Researcher: The target is a DUF4258 domain-containing protein from Nitrososphaerota incertae sedis.

Target sequence: MPVRKIRIILTNHCKARAVERYVTTQDISKIISNPVQTIYDEERQNYKSFGKAEKPPYPEQPYLVAIHNKINTSVRVITVMWTDKGGLKIIGFNKI

Starting minibinder: SIIDAIRDLLKLAENSDKMTISDFEKAVKKQNVTGDSKLVDSTIKEIASLFKQLDDAKNKSDVQRLDIALSIILDELIDMQ

A model of the two together, with the target as the first chain:
């Protein structure tokens, strides 16, 4: 069965952050499609997802975090950043 | 307005690397924040918690991780504008 493609929309702010931080669209697509963990923040109504990169631009920070929400059936990504396990814990992830 | 409160929180978060938790609390009182208090209150509490963790931080890696967490709040506030 072909994989149902998740439609991903990057905000202009997210695009700028991705350029600054050497995050490819493939990096984003991978963690949105198959995250290690996704958590939801009810106060600001955003999801946080993370995954581990195979070729991170900063080897000591190999995890990509995406902050995103949903519009209709699309995932709208607000920002992306690299971090390590300690950063994942501070952000609120617990499946590390 | 809520947008003005968000802009003031953005300025506080951007200046956070030199503030104590006491400085932050004083700045929040000066802003006379009104409107949707639940969102603003939860954001203030999250920033205050990060300031306390920065005060307790023992190394550059912990400071960097806390800066990442503050950067997330900043980017979310920018998106709300």
């Amino acid at each position: 069965m072909p994989v149902r493609k998740i439609r991903i929309i990057l905000t202009n702010h997210c695009k700028a952050r991705a350029v600054e931080r050497y995050v490819t669209t493939q990096d984003i697509s991978k963690i949105i499609s198959n995250p290690v963990q996704t958590i939801y923040d009810e106060e600001r109504q955003n999801y946080k997802s993370f995954g581990k990169a195979e070729k991170p631009p900063y080897p000591e920070q190999p995890y990509l975090v995406a902050i995103h929400n949903k519009i209709n059936t699309s995932v709208r990504v607000i920002t992306v950043m690299w971090t390590d396990k300690g950063g994942l814990k501070i952000i609120g992830f617990n499946k590390i | 307005s809520i947008i003005d409160a968000i802009r003031d929180l953005l300025k506080l978060a951007e200046n956070s690397d030199k503030m104590t938790i006491s400085d932050f609390e004083k700045a929040v009182k000066k802003q006379n924040v009104t409107g949707d208090s639940k969102l603003v209150d939860s954001t203030i509490k999250e920033i205050a918690s990060l300031f306390k963790q920065l005060d307790d931080a023992k190394n550059k890696s912990d400071v960097q991780r806390l800066d990442i967490a503050l950067s997330i709040i900043l980017d979310e506030l920018i998106d709300m504008q």

Modeller: Every structure here, and every gain, loss or lack of change, is computed rather than measured.

Researcher: How does the binder fare with L39N+Q64L+D79E?

Modeller: It comes out far behind in the prediction. In the starting design, Leu39 on helix 3 rests against target Arg44. On helix 4, Gln64 grazes target Gln61, while Asp79 forms a salt bridge with target Arg76 and touches Ile78. The variant has no reliable placement, so the loss cannot be traced to one mutation.

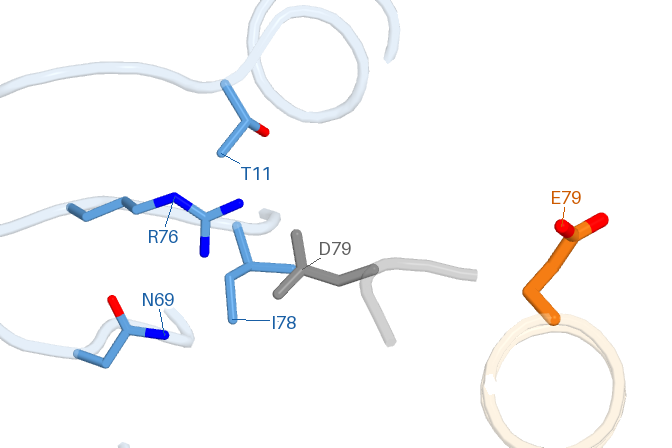
D79E, laid onto the earlier pose near target Arg76 and Ile78, with the old side chain gray, the new one orange and target residues blue. These views use one predicted model apiece and draw its polar contacts as dashes; only those that persist from model to model count as bonds in the text.

Researcher: What about L50I, on helix 3?

Modeller: It is predicted to be beneficial and becomes the baseline. Leu50 only brushes target Ile90, and Ile50 makes no lasting contact. Elsewhere, binder Glu14 on helix 1 gains a salt bridge to target Arg17. The branched side chain may adjust the binder's own packing, but its contacts don't explain the gain.

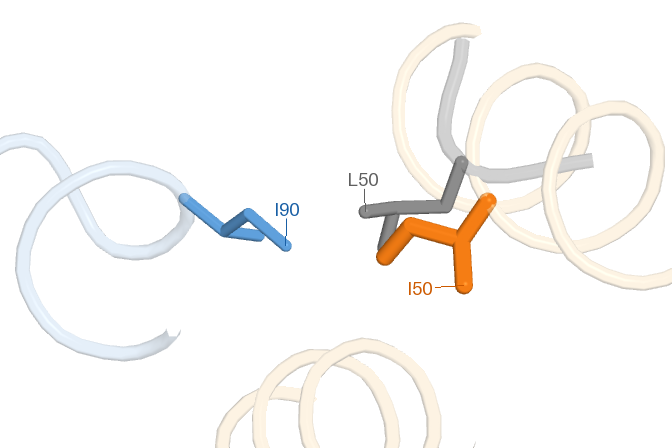
L50I beside target Ile90.

Researcher: And M80K, at the end of helix 4?

Modeller: It is a much poorer predicted binder. Met80 lies against target Arg44. Lysine keeps that contact and adds a hydrogen bond to the arginine's backbone, but binder Glu14 and Ser71 lose their links to target Arg17 and Arg21. A positive charge beside arginine may cost more than the new bond repays.

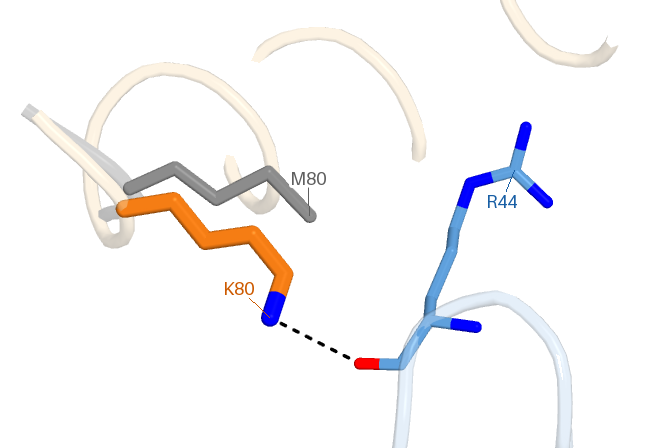
M80K beside target Arg44.

Researcher: What does S42A+S71D+E76Q do?

Modeller: It is predicted to bind worse, although the local changes look reasonable. Ala42 on helix 3 touches target Glu43, as serine does. On helix 4, Asp71 replaces a hydrogen bond to target Arg21 with salt bridges to Arg17 and Arg21. Gln76 gives up a salt bridge to target Arg44, but hydrogen-bonds to target Asp41, which glutamate would repel. Binder Glu14 loses target Arg17, and binder Ile78 loses target His13. No single cause stands out.

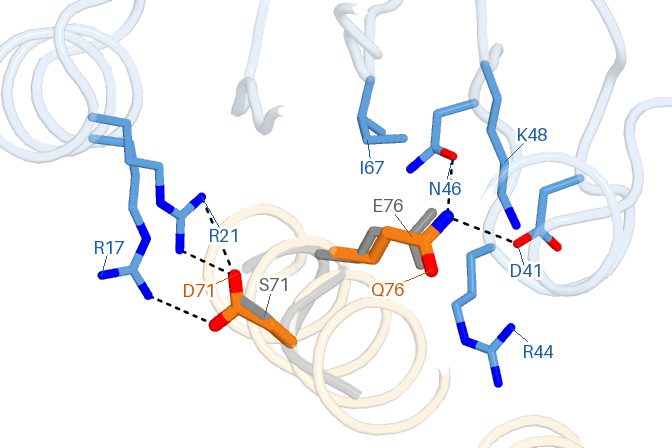
E76Q and S71D with target Arg17, Arg21, Asp41, Arg44 and Asn46.

Researcher: How about T43Q+L77E+D79Y?

Modeller: The prediction puts it far behind, with no dependable pose. In the baseline, Thr43 on helix 3 hydrogen-bonds to target Arg44, and Leu77 has no regular target partner. Tyrosine at 79 cannot supply the charge that pairs with target Arg76, and glutamate at 77 could disturb the binder's own packing.

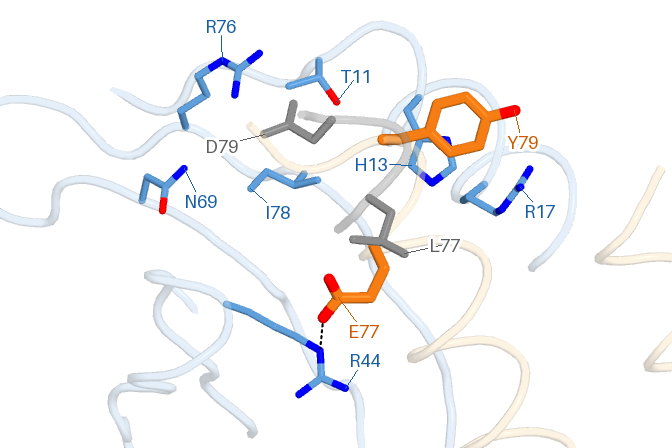
D79Y and L77E with target Arg44, Arg76 and Ile78.

Researcher: What happens with K38F+L66R+D75V?

Modeller: It is predicted to be strongly deleterious. Lys38 on helix 3 makes no consistent target contact, but on helix 4, Leu66 meets target Ile90, and Asp75 hydrogen-bonds to target His13 and Thr79 while pairing with Arg17. The variant's position is uncertain, though valine cannot make those polar bonds and arginine brings charge to a hydrophobic contact.

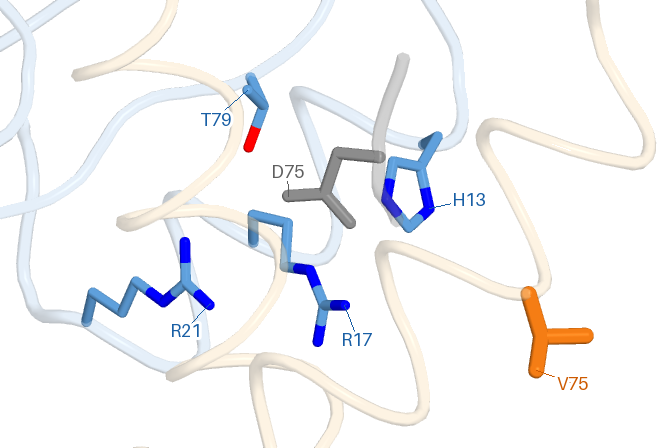
D75V, laid onto the earlier pose near target His13, Arg17 and Thr79.

Researcher: And E46R, on helix 3?

Modeller: It is predicted to bind much worse. Glu46 forms a salt bridge with target Arg44, and with the charge reversed no convincing complex emerges. As this mutation stands alone, the position clearly matters to the prediction, probably because attraction turns into repulsion.

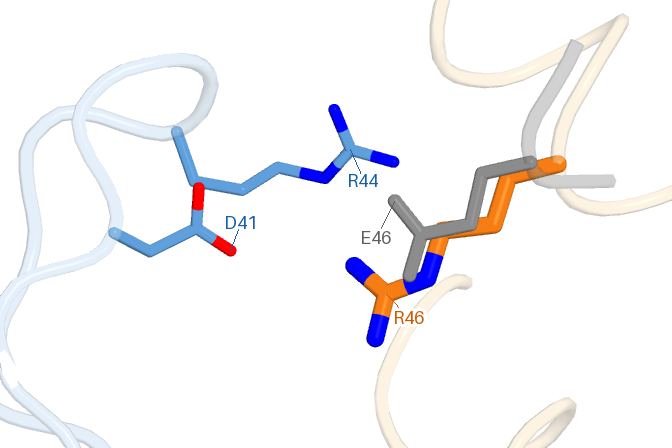
E46R near target Asp41 and Arg44.

Researcher: What of E14A+E46L+E76R?

Modeller: That comes out far behind, without a trustworthy pose. It removes the binder's salt bridges from Glu14 to target Arg17 and from both Glu46 and Glu76 to target Arg44. Losing so much complementary charge while adding an arginine is a plausible cause.

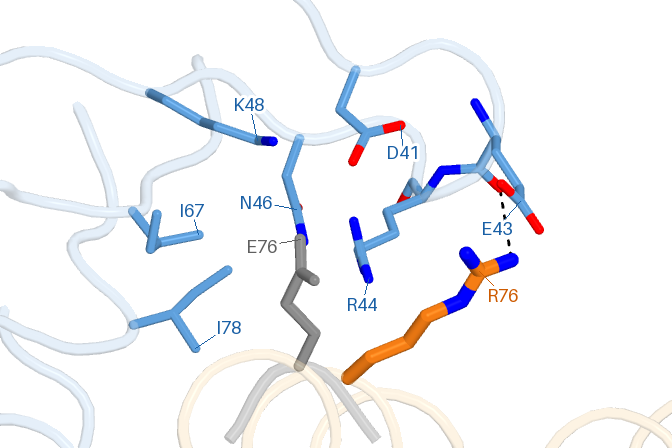
E76R among target Asp41, Arg44, Asn46 and Ile67.

Researcher: How does K38D+E46K+R65H compare?

Modeller: It is a far poorer predicted binder. Position 38 still has no steady partner, while Lys46 puts like charge beside target Arg44. On helix 4, His65 keeps arginine's contacts with target Gly86, Gly87 and Ile90, but the salt bridge to Asp84 becomes a hydrogen bond. Binder Leu66 and Glu76 also lose target Ile90 and Ile67, respectively. The reversal at 46 is a likely contributor, given E46R.

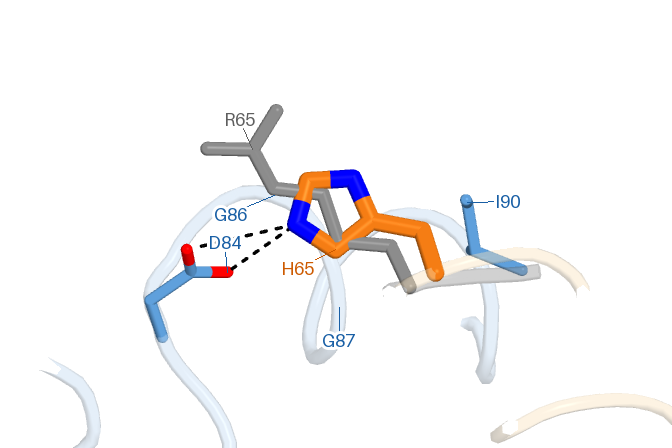
R65H with target Asp84, Gly86, Gly87 and Ile90.

Researcher: And Q64R+R65K+E76S?

Modeller: It is predicted to bind far worse, and its placement is unresolved. Binder Gln64 has little contact to lose. Lysine at 65 retains the charge but lacks the flat guanidinium group that may suit the target's glycines. Serine at 76 is probably too short to replace glutamate against target Arg44 and Ile67.

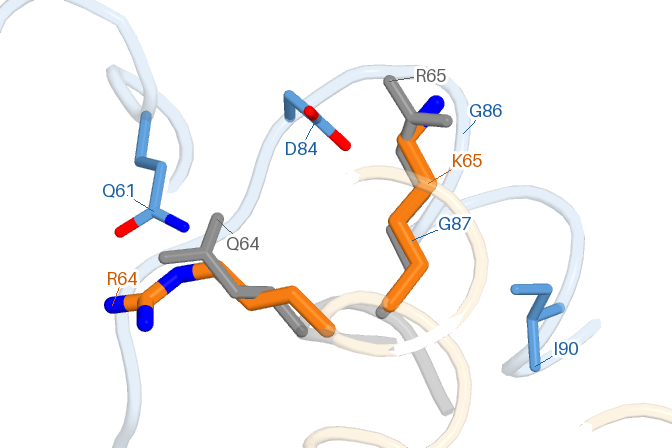
R65K and Q64R with target Gln61, Asp84, Gly86, Gly87 and Ile90.

Researcher: What does E76A do by itself?

Modeller: It is predicted to be highly deleterious, leaving no credible pose. Binder Glu76 lies against target Arg44, Ile67 and Ile78, pairs with that arginine and hydrogen-bonds to Asn46. Alanine removes the like charge near target Asp41, but the lost reach and polar bonding apparently matter more.

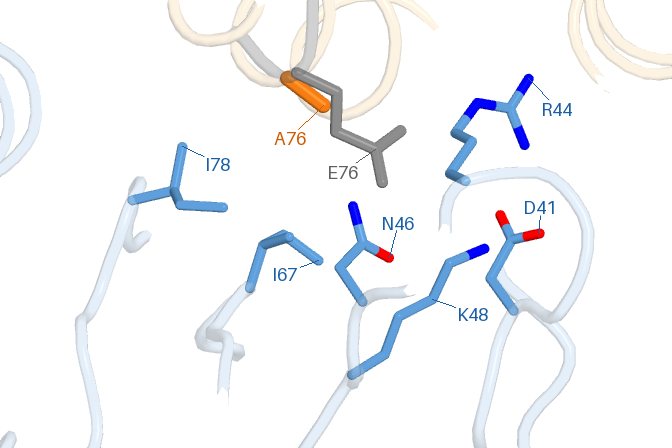
E76A with target Asp41, Arg44, Asn46, Ile67 and Ile78.

Researcher: How about K38R+L39W+D75T?

Modeller: It falls far behind in the prediction, with no clear binding mode. The change at 38 is conservative, but tryptophan may crowd target Arg44 where leucine fits. Threonine at 75 can hydrogen-bond, yet cannot replace aspartate's salt bridge to target Arg17.

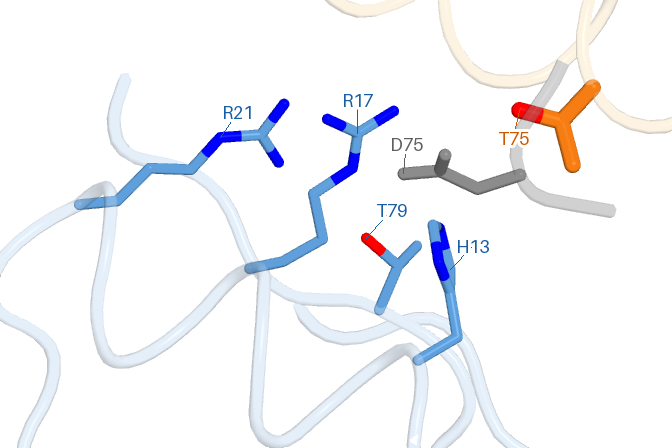
D75T, laid onto the earlier pose near target His13, Arg17 and Thr79.

Researcher: And L66A+E76D+D79E?

Modeller: This is a much poorer predicted binder, and its pose is unreliable. Alanine trims the side chain that meets target Ile90. Both acids keep their charge but change length, which could misalign position 76 with target Arg44 and Asn46, and position 79 with target Arg76.

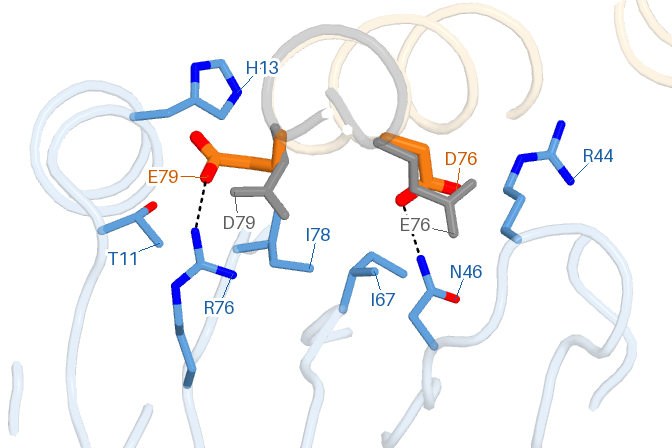
E76D and D79E with target Arg44, Asn46, Arg76 and Ile78.

Researcher: What happens with K38R+Q64F+I72M?

Modeller: It is predicted to bind much worse. Binder positions 38 and 64 contribute little contact, whereas Ile72 on helix 4 nestles against target Ile67, Met81 and Ile91. Flexible methionine may fit that hydrophobic patch less well, but with three mutations and no firm pose, that is conjecture.

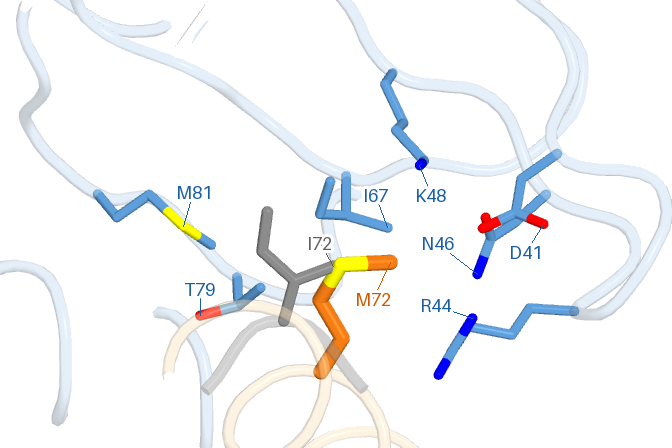
I72M near target Ile67 and Met81.

Researcher: What about S42N+E46D+R65Q?

Modeller: The prediction places it far behind and cannot settle its position. Asparagine adds bulk where Ser42 meets target Glu43, aspartate shortens the reach toward target Arg44, and glutamine removes the charge paired with target Asp84. Any of these could contribute.

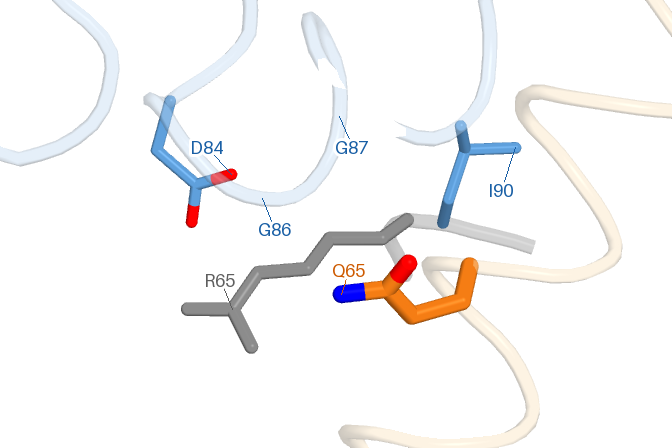
R65Q with target Asp84, Gly86, Gly87 and Ile90.

Researcher: And D41A+S71D+E76Q?

Modeller: It comes out ahead in the prediction and becomes the baseline. Binder position 41, on helix 3, has no stable target contact before or after. Asp71 turns serine's hydrogen bond with target Arg21 into a salt bridge and touches Met81. Gln76 loses the salt bridge, but still lies against target Arg44 and Ile67 and bonds to Asn46, without repelling target Asp41. Helix 3 gains contacts: Leu39 with target Gln45, Thr43 packing against Arg44, and Ser42 hydrogen-bonding to the backbone of Glu43.

Binder Glu14 and Ile78 lose their contacts, just as in S42A+S71D+E76Q. The opposite outcomes therefore point to keeping Ser42, replacing binder Asp41, or both.

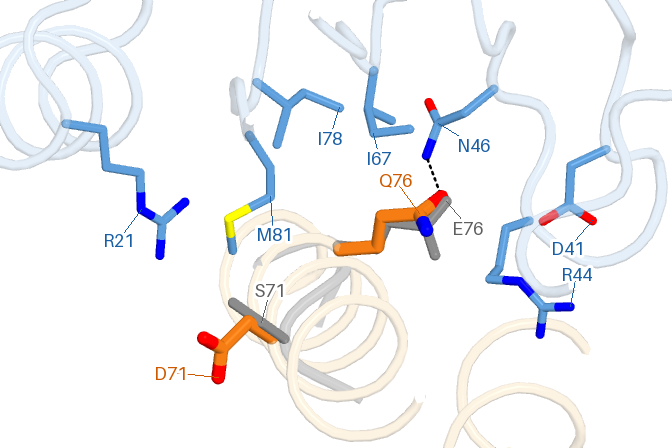
E76Q and S71D with target Arg21, Arg44, Asn46, Ile67 and Met81.

Researcher: Which design is best overall?

Modeller: The one carrying D41A+L50I+S71D+E76Q. It is predicted to bind far better than the start, with a confidently modelled interface.

Final sequence: SIIDAIRDLLKLAENSDKMTISDFEKAVKKQNVTGDSKLVASTIKEIASIFKQLDDAKNKSDVQRLDIALDIILDQLIDMQ

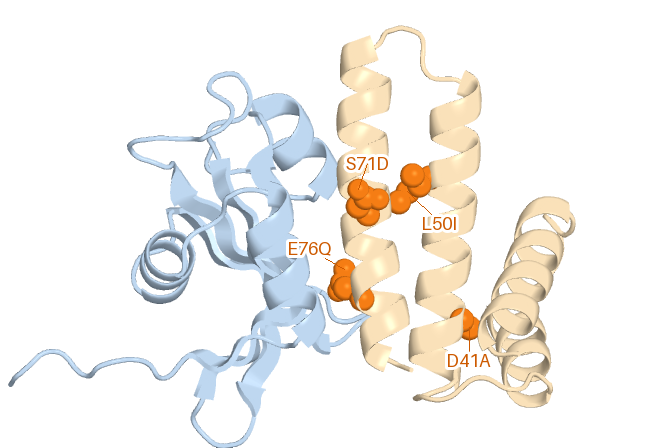
The final complex, with the target pale blue, the binder pale orange and side chains that differ from the start as orange spheres.

Researcher: What does this target want from a binder?

Modeller: The predictions favor acids facing its arginines: binder Glu46 at Arg44, Asp71 at Arg21, Asp75 at Arg17 and Asp79 at Arg76, with binder Arg65 opposite target Asp84. They favor hydrophobic Ile72, Leu66 and Ile68 against the surface formed by target Ile67, Met81, Thr83, Ile90 and Ile91, and Leu39 and Met80 alongside target Arg44. Position 76 appears to need a long polar side chain, either glutamate or glutamine, and serine at 42 offers a backbone hydrogen bond.

The clearest things to avoid, from single mutations, are positive charge near target Arg44, at binder position 46 or 80, and cutting position 76 back to alanine. The other preferences rest on modelled contacts and combined mutations, so they are less certain.